Researcher: The target is a bacterial universal stress protein, with this sequence: MNGKLLPAALALVTDQFACERIIKASRLVADLNKTDELFVLNIAKPDASPNPKALEHLFGVAKEYNAQMALQFSNSVESAVIHFIREHHVICVVTGIPENMDSVLVHLWERLPNTMFYTVSPKGILREVMEPVDSFPRVKGFYLRQGIQAGEL

The starting antibody Fv, numbered sequentially along each chain, is: VH: QVQLVQSGGGVVQPRRSLRLSCAASGFTFSDYSMHWVRQAPGKGLEWVAVITSSGSYKYYADSVKGRFTVSRDNSKNTLYLQMNSLRAEDTSVYYCARASYYRDEDEFLWIYLDTWGQGTLVTVSS VL: QPVLTQPPSASGSPGQRVTISCSGSSSNSGIGYVNWYQQLPGTAPKLLIYSNNKRPSGVPDRFSGSKSGTSASLAISGLQSEDEAVYYCAAVGARRATRVVFGGGTKLTVL

In silico complex, binder last:
Amino acid sequence: MNGKLLPAALALVTDQFACERIIKASRLVADLNKTDELFVLNIAKPDASPNPKALEHLFGVAKEYNAQMALQFSNSVESAVIHFIREHHVICVVTGIPENMDSVLVHLWERLPNTMFYTVSPKGILREVMEPVDSFPRVKGFYLRQGIQAGEL
Amino acid sequence: QVQLVQSGGGVVQPRRSLRLSCAASGFTFSDYSMHWVRQAPGKGLEWVAVITSSGSYKYYADSVKGRFTVSRDNSKNTLYLQMNSLRAEDTSVYYCARASYYRDEDEFLWIYLDTWGQGTLVTVSS
Amino acid sequence: QPVLTQPPSASGSPGQRVTISCSGSSSNSGIGYVNWYQQLPGTAPKLLIYSNNKRPSGVPDRFSGSKSGTSASLAISGLQSEDEAVYYCAAVGARRATRVVFGGGTKLTVL
């Protein structure tokens, strides 16, 4: 770790209004990990039809939560995310729940063993992704469920 | 009705190659991740490899990484294991297995192997 | 990946109840959701229990699973001669959700 590079947190979002819960949770994660910067990243394929109203909303949420939102186009979501993480010294990442085992998110967990990953459920439950042990009570019940007390997740 | 039928085993000399096949029927093959699990004579089960439903990602046990390649042809409902640079310790019955998943209260996915093939013996001997 | 420890053998008489344990590594690492597989002599493994305590269709209710803290148990009540098999526990990790770890297996003998 370069002590002169300031650590950052990252929220990965799609162009959906519901992703505001990910941005809100990422502010909590950023604060808990004492990061200096919070980024919100949307990566779309070059041939995608973006939802401009959802993106405008998410930009507003990002501003409200003191985050910098970036939009990128790439045919490889995996490569774009890894590059962003390295470029900005990202130490923790917040995402939605993977839909299935083909999700790039599941693959990123394998590729980036030193990056902390968190998921936010549709009900707003914040959980750190960990090895398969019952140590989850701290992640599931206390630290990560503090977002439930915030009421906005 | 869900069925996995295996073929391609046999006796092979060390440092040679062999390809195993696993033909699926009775379900939509392209919806499921597929696994290989092996069992040395008189020993326990050892997980070998997985390929995701679309084939986008593949993962291997350290004992076979760099020597074995898992693949699938979703148009033929068939799973494959290419085994190169075979060693005596690769002697095992090889099983293919279909993965299903359970989504927990926090919506995390946890897999289990709900259907297994009949097994194919691979013997690596001088 | 966690190491799953099972006793190498277990035994019981017909009609009795037998339990087989499965525990994770020695630290507070525990195990997540546990699956159990039955392997009858000369056959492929068969799913017996998934998600700690759920039975797939066709598995008799005399087979039950439980998990407490860092260990899981398979219980077989009303033991029958056809239950003589090797029983494997298995687990997966949240970060390595696509990989499976098996215990060493427990050979159950019906006396």

Modeller: All structures and outcomes here are computed predictions about the interface, not measurements.

Researcher: The first step pairs heavy-chain S to V at position 33 with light-chain G to D at position 93. Is it predicted to improve on the starting design?

Modeller: No, it is a large step backward. Heavy-chain S33 grazes target M101, and light-chain G93 grazes target M130, E131 and P132. With both replaced, no reliable pose emerges. Crowding, or repulsion from target E131, could be responsible, but neither replacement can be singled out.

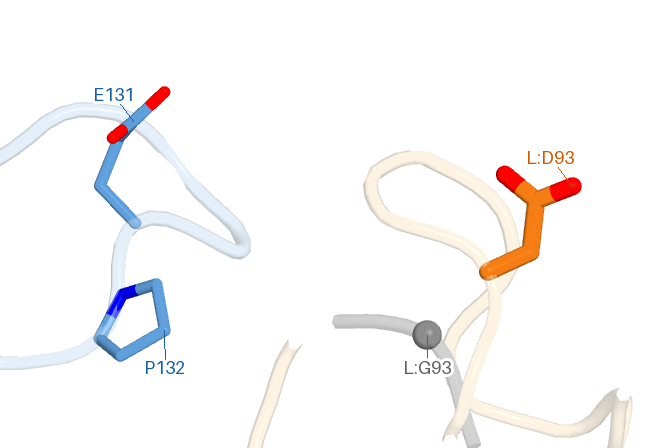
Light-chain G to D at position 93 beside target E131 and P132, with the old residue gray, the new orange and the target blue. In every panel, a dashed line is a polar contact in that particular model; a bond that most other predictions lack is treated as absent in the text.

Researcher: Would light-chain A to P at position 97 be expected to bind less well?

Modeller: No, it is predicted to bind far better and becomes the running best. In CDR-L3, A97 rests against target M101 alone, while P97 also reaches V106 and W109. The ring probably fills this hydrophobic patch and stiffens the loop. Light-chain G32 loses a backbone hydrogen bond to target P132, but heavy-chain W110 and light-chain A94 gain packing along that stretch.

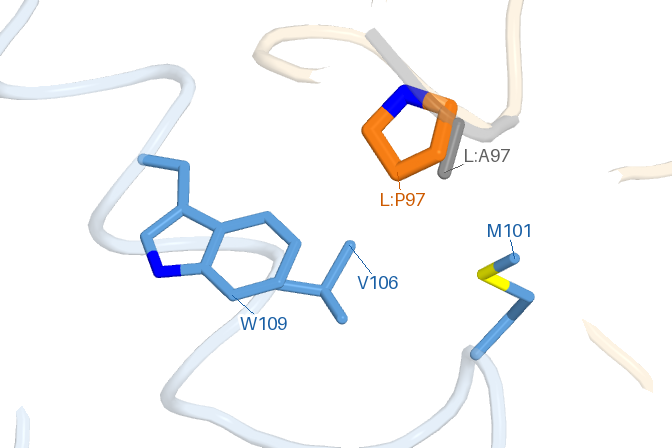
Light-chain A to P at position 97, with target M101, V106 and W109.

Researcher: With heavy-chain S to G at position 53 and Y to E at position 57, would the design lose grip?

Modeller: Yes, its predicted grip loosens greatly, leaving no dependable pose. In CDR-H2, S53 hydrogen-bonds to target D102, and Y57 lies against target D102 and H107. Putting an acid beside D102 may be costly, though this step alone cannot separate the replacements.

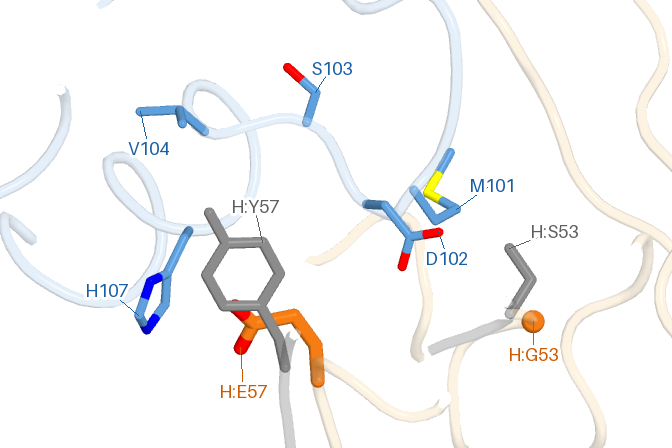
Heavy-chain Y to E at position 57 and S to G at position 53, with target M101 through V104 and H107.

Researcher: Is heavy-chain S to G at position 53 alone a predicted improvement?

Modeller: No, it is roughly equal to the running best, which stays. Glycine gives up the hydrogen bond and only brushes target D102. That bond seems dispensable, which points to heavy-chain E57 as the likelier trouble in the pair.

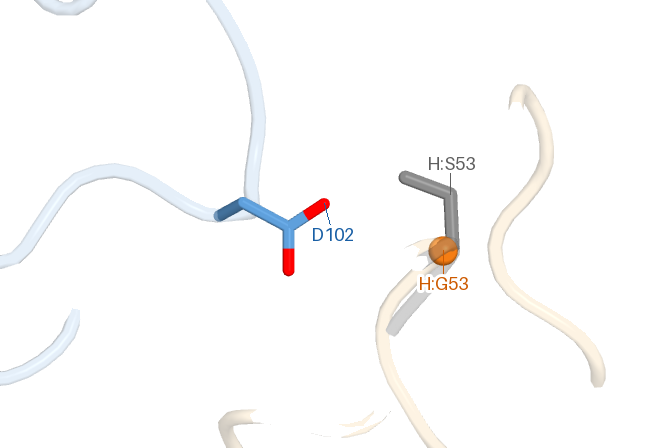
Heavy-chain S to G at position 53, with target D102.

Researcher: Would light-chain S to T at position 29 bind less well?

Modeller: No, about as well in the prediction, so it is not kept. In CDR-L1, serine skims target E131 and V133, and threonine skims only E131. Light-chain R95 also loses packing with target P113, at no evident cost.

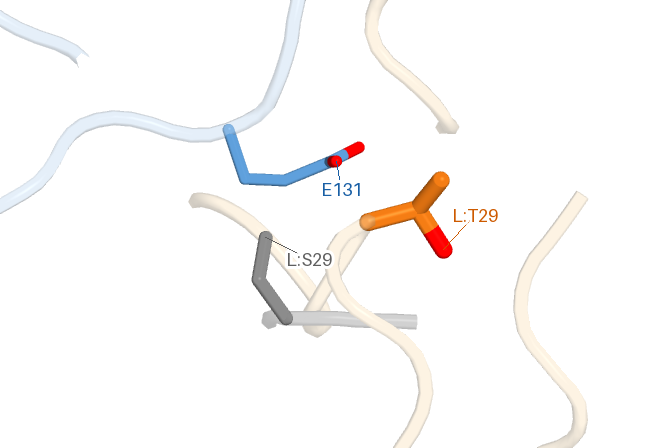
Light-chain S to T at position 29 near target E131, with the old binder laid onto the new pose.

Researcher: Would heavy-chain L to S at position 109 loosen the grip?

Modeller: No, the modelled grip stays about the same, and leucine remains. In CDR-H3, L109 sits against target N100 and M101, whereas serine hardly reaches M101. The pose moves and heavy-chain D106 loses its salt bridge to target R145, but new light-chain packing on target W109, M130 and V133 may compensate.

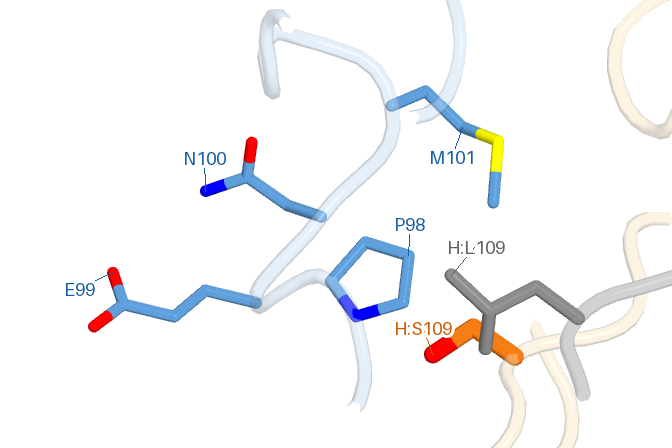
Heavy-chain L to S at position 109, with target P98 through M101.

Researcher: Is heavy-chain Y to F at position 59 predicted to beat the running best?

Modeller: No, it falls far behind. Both rings lie against target H107 and E110, but only tyrosine hydrogen-bonds to H107. The pose shifts, and packing on target V129, M130 and P132 is lost. The hydroxyl appears to help position the whole antibody.

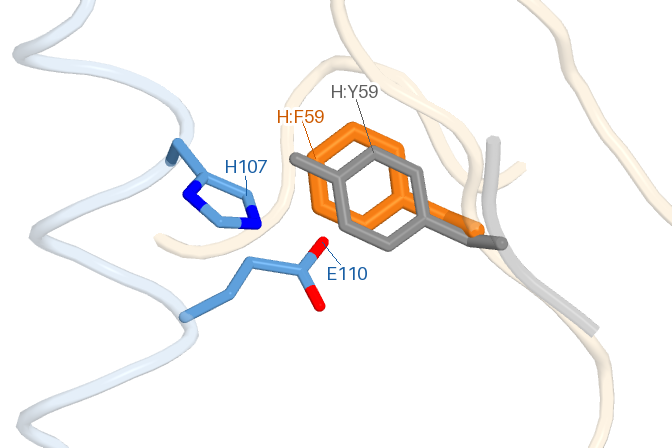
Heavy-chain Y to F at position 59, with target H107 and E110.

Researcher: Would heavy-chain F to D at position 108 bind less well?

Modeller: Yes, less well, by the prediction. Phenylalanine covers target W109, T119, R127 and V129. Aspartate trades all that for a salt bridge to R127, while heavy-chain D104 loses its own bridge to that arginine. Broad nonpolar packing seems worth more than a relocated charge pair.

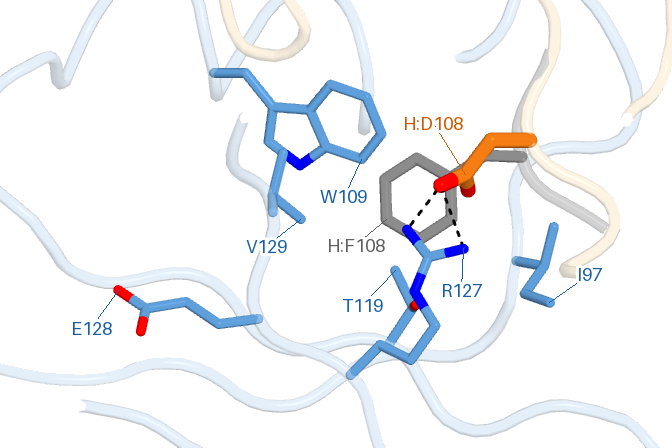
Heavy-chain F to D at position 108, with target I97, W109, T119 and R127 through V129.

Researcher: Would light-chain G to A at position 32, together with T to L at position 98, lose grip?

Modeller: No, the computed grip tightens, and both join the running best. Light-chain G32 grazes target E131 and P132, while A32 has no lasting contact. Leucine, like threonine, meets target M101 and may suit its greasy side chain better. The pose shifts, light-chain R95 gains packing on target W109, and heavy-chain T52 and L109 leave M101. Neither replacement can take the credit alone.

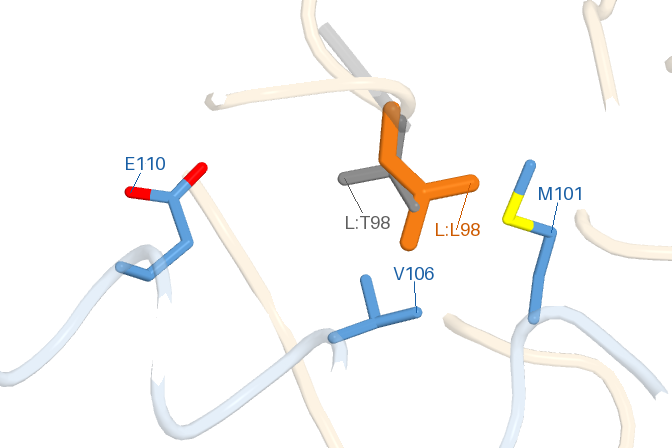
Light-chain T to L at position 98, with target M101, V106 and E110.

Researcher: Is heavy-chain Y to I at position 57 a predicted improvement?

Modeller: No, it is a large setback. Isoleucine keeps contact with target D102 but loses H107, and the pose moves. Heavy-chain S56 gains a hydrogen bond to D102, while heavy-chain T52 and E107 lose packing. A branched side chain apparently cannot stand in for the flat ring.

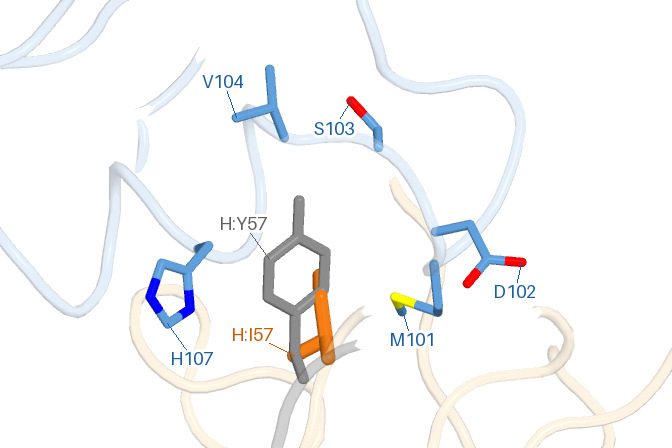
Heavy-chain Y to I at position 57, with target M101 through V104 and H107.

Researcher: Would heavy-chain T to S at position 52 with Y to L at position 57 bind less well?

Modeller: Yes, predicted binding is weaker. Serine keeps threonine's hydrogen bond to target D102 but not its packing. In a shifted pose, leucine touches target V106 and H107 and leaves D102. Either replacement could contribute, though again position 57 no longer spans D102 and H107.

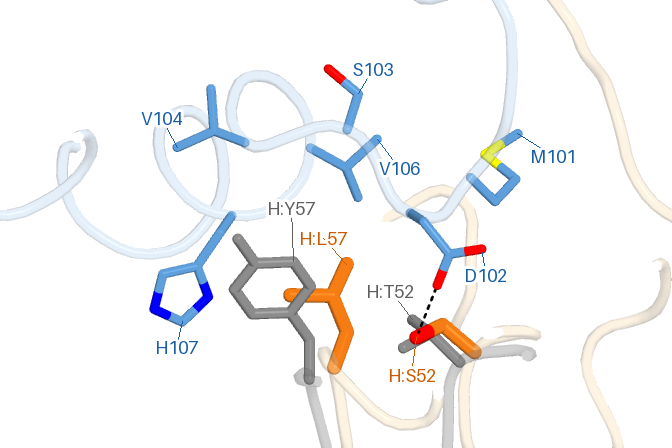
Heavy-chain Y to L at position 57 and T to S at position 52, with target M101 through V104, V106 and H107.

Researcher: Would heavy-chain Y to N at position 57 lose grip?

Modeller: Yes, the modelled grip loosens. The pose shifts and asparagine hydrogen-bonds to the backbone of target M101, abandoning the packing on D102 and H107. Polar and aliphatic substitutes both fall short, suggesting that tyrosine's shape matters, so it stays.

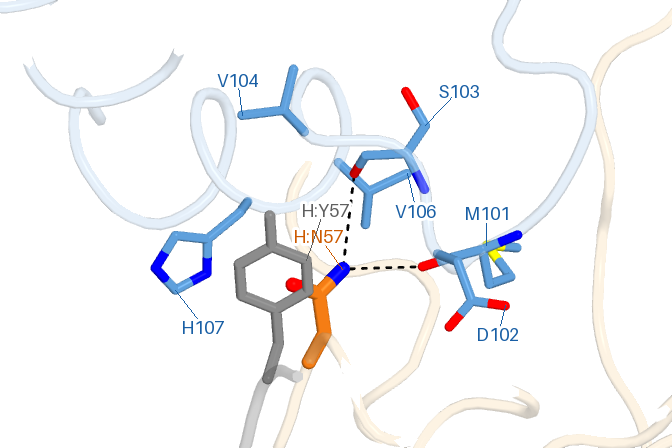
Heavy-chain Y to N at position 57, with target M101 through V104, V106 and H107.

Researcher: Is light-chain N to E at position 28 predicted to be an improvement?

Modeller: No, it is roughly equal and is not carried forward. Neither side chain makes persistent contact with the target, which probably explains the indifference.

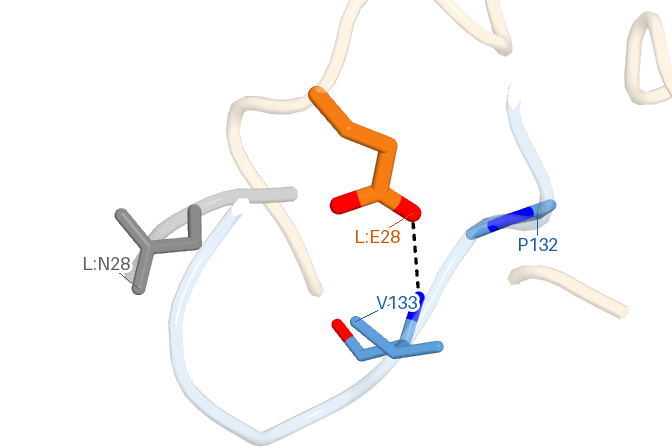
Light-chain N to E at position 28 near target P132 and V133, with the old binder laid onto the new pose.

Researcher: Would heavy-chain Y to D at position 101 bind less well?

Modeller: No, it is predicted to bind better and becomes the running best. Tyrosine has no stable target contact, and aspartate only brushes target M101, so direct contacts do not explain the gain. CDR-H3 may settle differently: heavy-chain R103 gains a hydrogen bond to the backbone of target P98, and heavy-chain L109 returns to target M101. Heavy-chain S53 loses its bond to target D102.

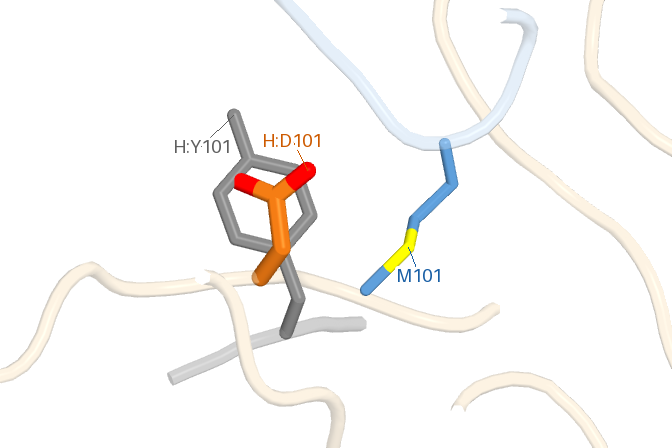
Heavy-chain Y to D at position 101, with target M101.

Researcher: Would light-chain S to K at position 29 lose grip?

Modeller: No, its predicted grip is about unchanged, so serine stays. The pose moves, but both residues simply rest against target E131. Despite the opposite charges, lysine forms no salt bridge.

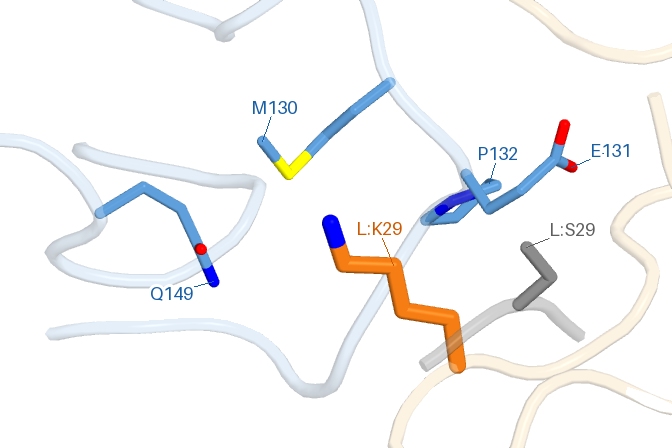
Light-chain S to K at position 29, with target M130, E131, P132 and Q149.

Researcher: Which design is best overall?

Modeller: It combines light-chain A32, P97 and L98 with heavy-chain D101. It has a confidently modelled interface and is predicted to bind far better than the start: VH: QVQLVQSGGGVVQPRRSLRLSCAASGFTFSDYSMHWVRQAPGKGLEWVAVITSSGSYKYYADSVKGRFTVSRDNSKNTLYLQMNSLRAEDTSVYYCARASDYRDEDEFLWIYLDTWGQGTLVTVSS VL: QPVLTQPPSASGSPGQRVTISCSGSSSNSGIAYVNWYQQLPGTAPKLLIYSNNKRPSGVPDRFSGSKSGTSASLAISGLQSEDEAVYYCAAVGARRPLRVVFGGGTKLTVL

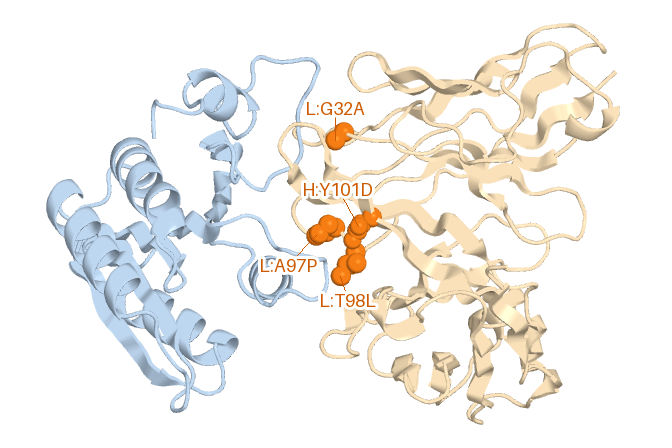
The whole final complex, with the target pale blue, the binder pale orange and side chains that differ from the start as orange spheres.

Researcher: What does this target want from a binder?

Modeller: The predictions favor nonpolar cover for target M101, V106 and W109, with proline at light-chain 97 and leucine beside it. They favor aromatics at three heavy-chain positions: Y57 across target D102 and H107, Y59 with its hydroxyl on H107, and F108 against target W109, R127 and V129.

Polar contacts surround that core, though most are not probed individually. Heavy-chain T52 and S54 hydrogen-bond to target D102, and heavy-chain D104 and D106 pair with target R127 and R145. Light-chain R96 and R99 pair with target E110, while light-chain R95 and heavy-chain R103 hydrogen-bond to the target's backbone.

Heavy-chain 101 does better as aspartate than tyrosine. Light-chain 28 and 29 and heavy-chain 53 and 109 tolerate the replacements tried. The predictions argue against combining heavy-chain V33 with light-chain D93, removing the hydroxyl from heavy-chain Y59, or trading the rings at heavy-chain 57 and 108 for smaller side chains, even ones that offer a new polar bond.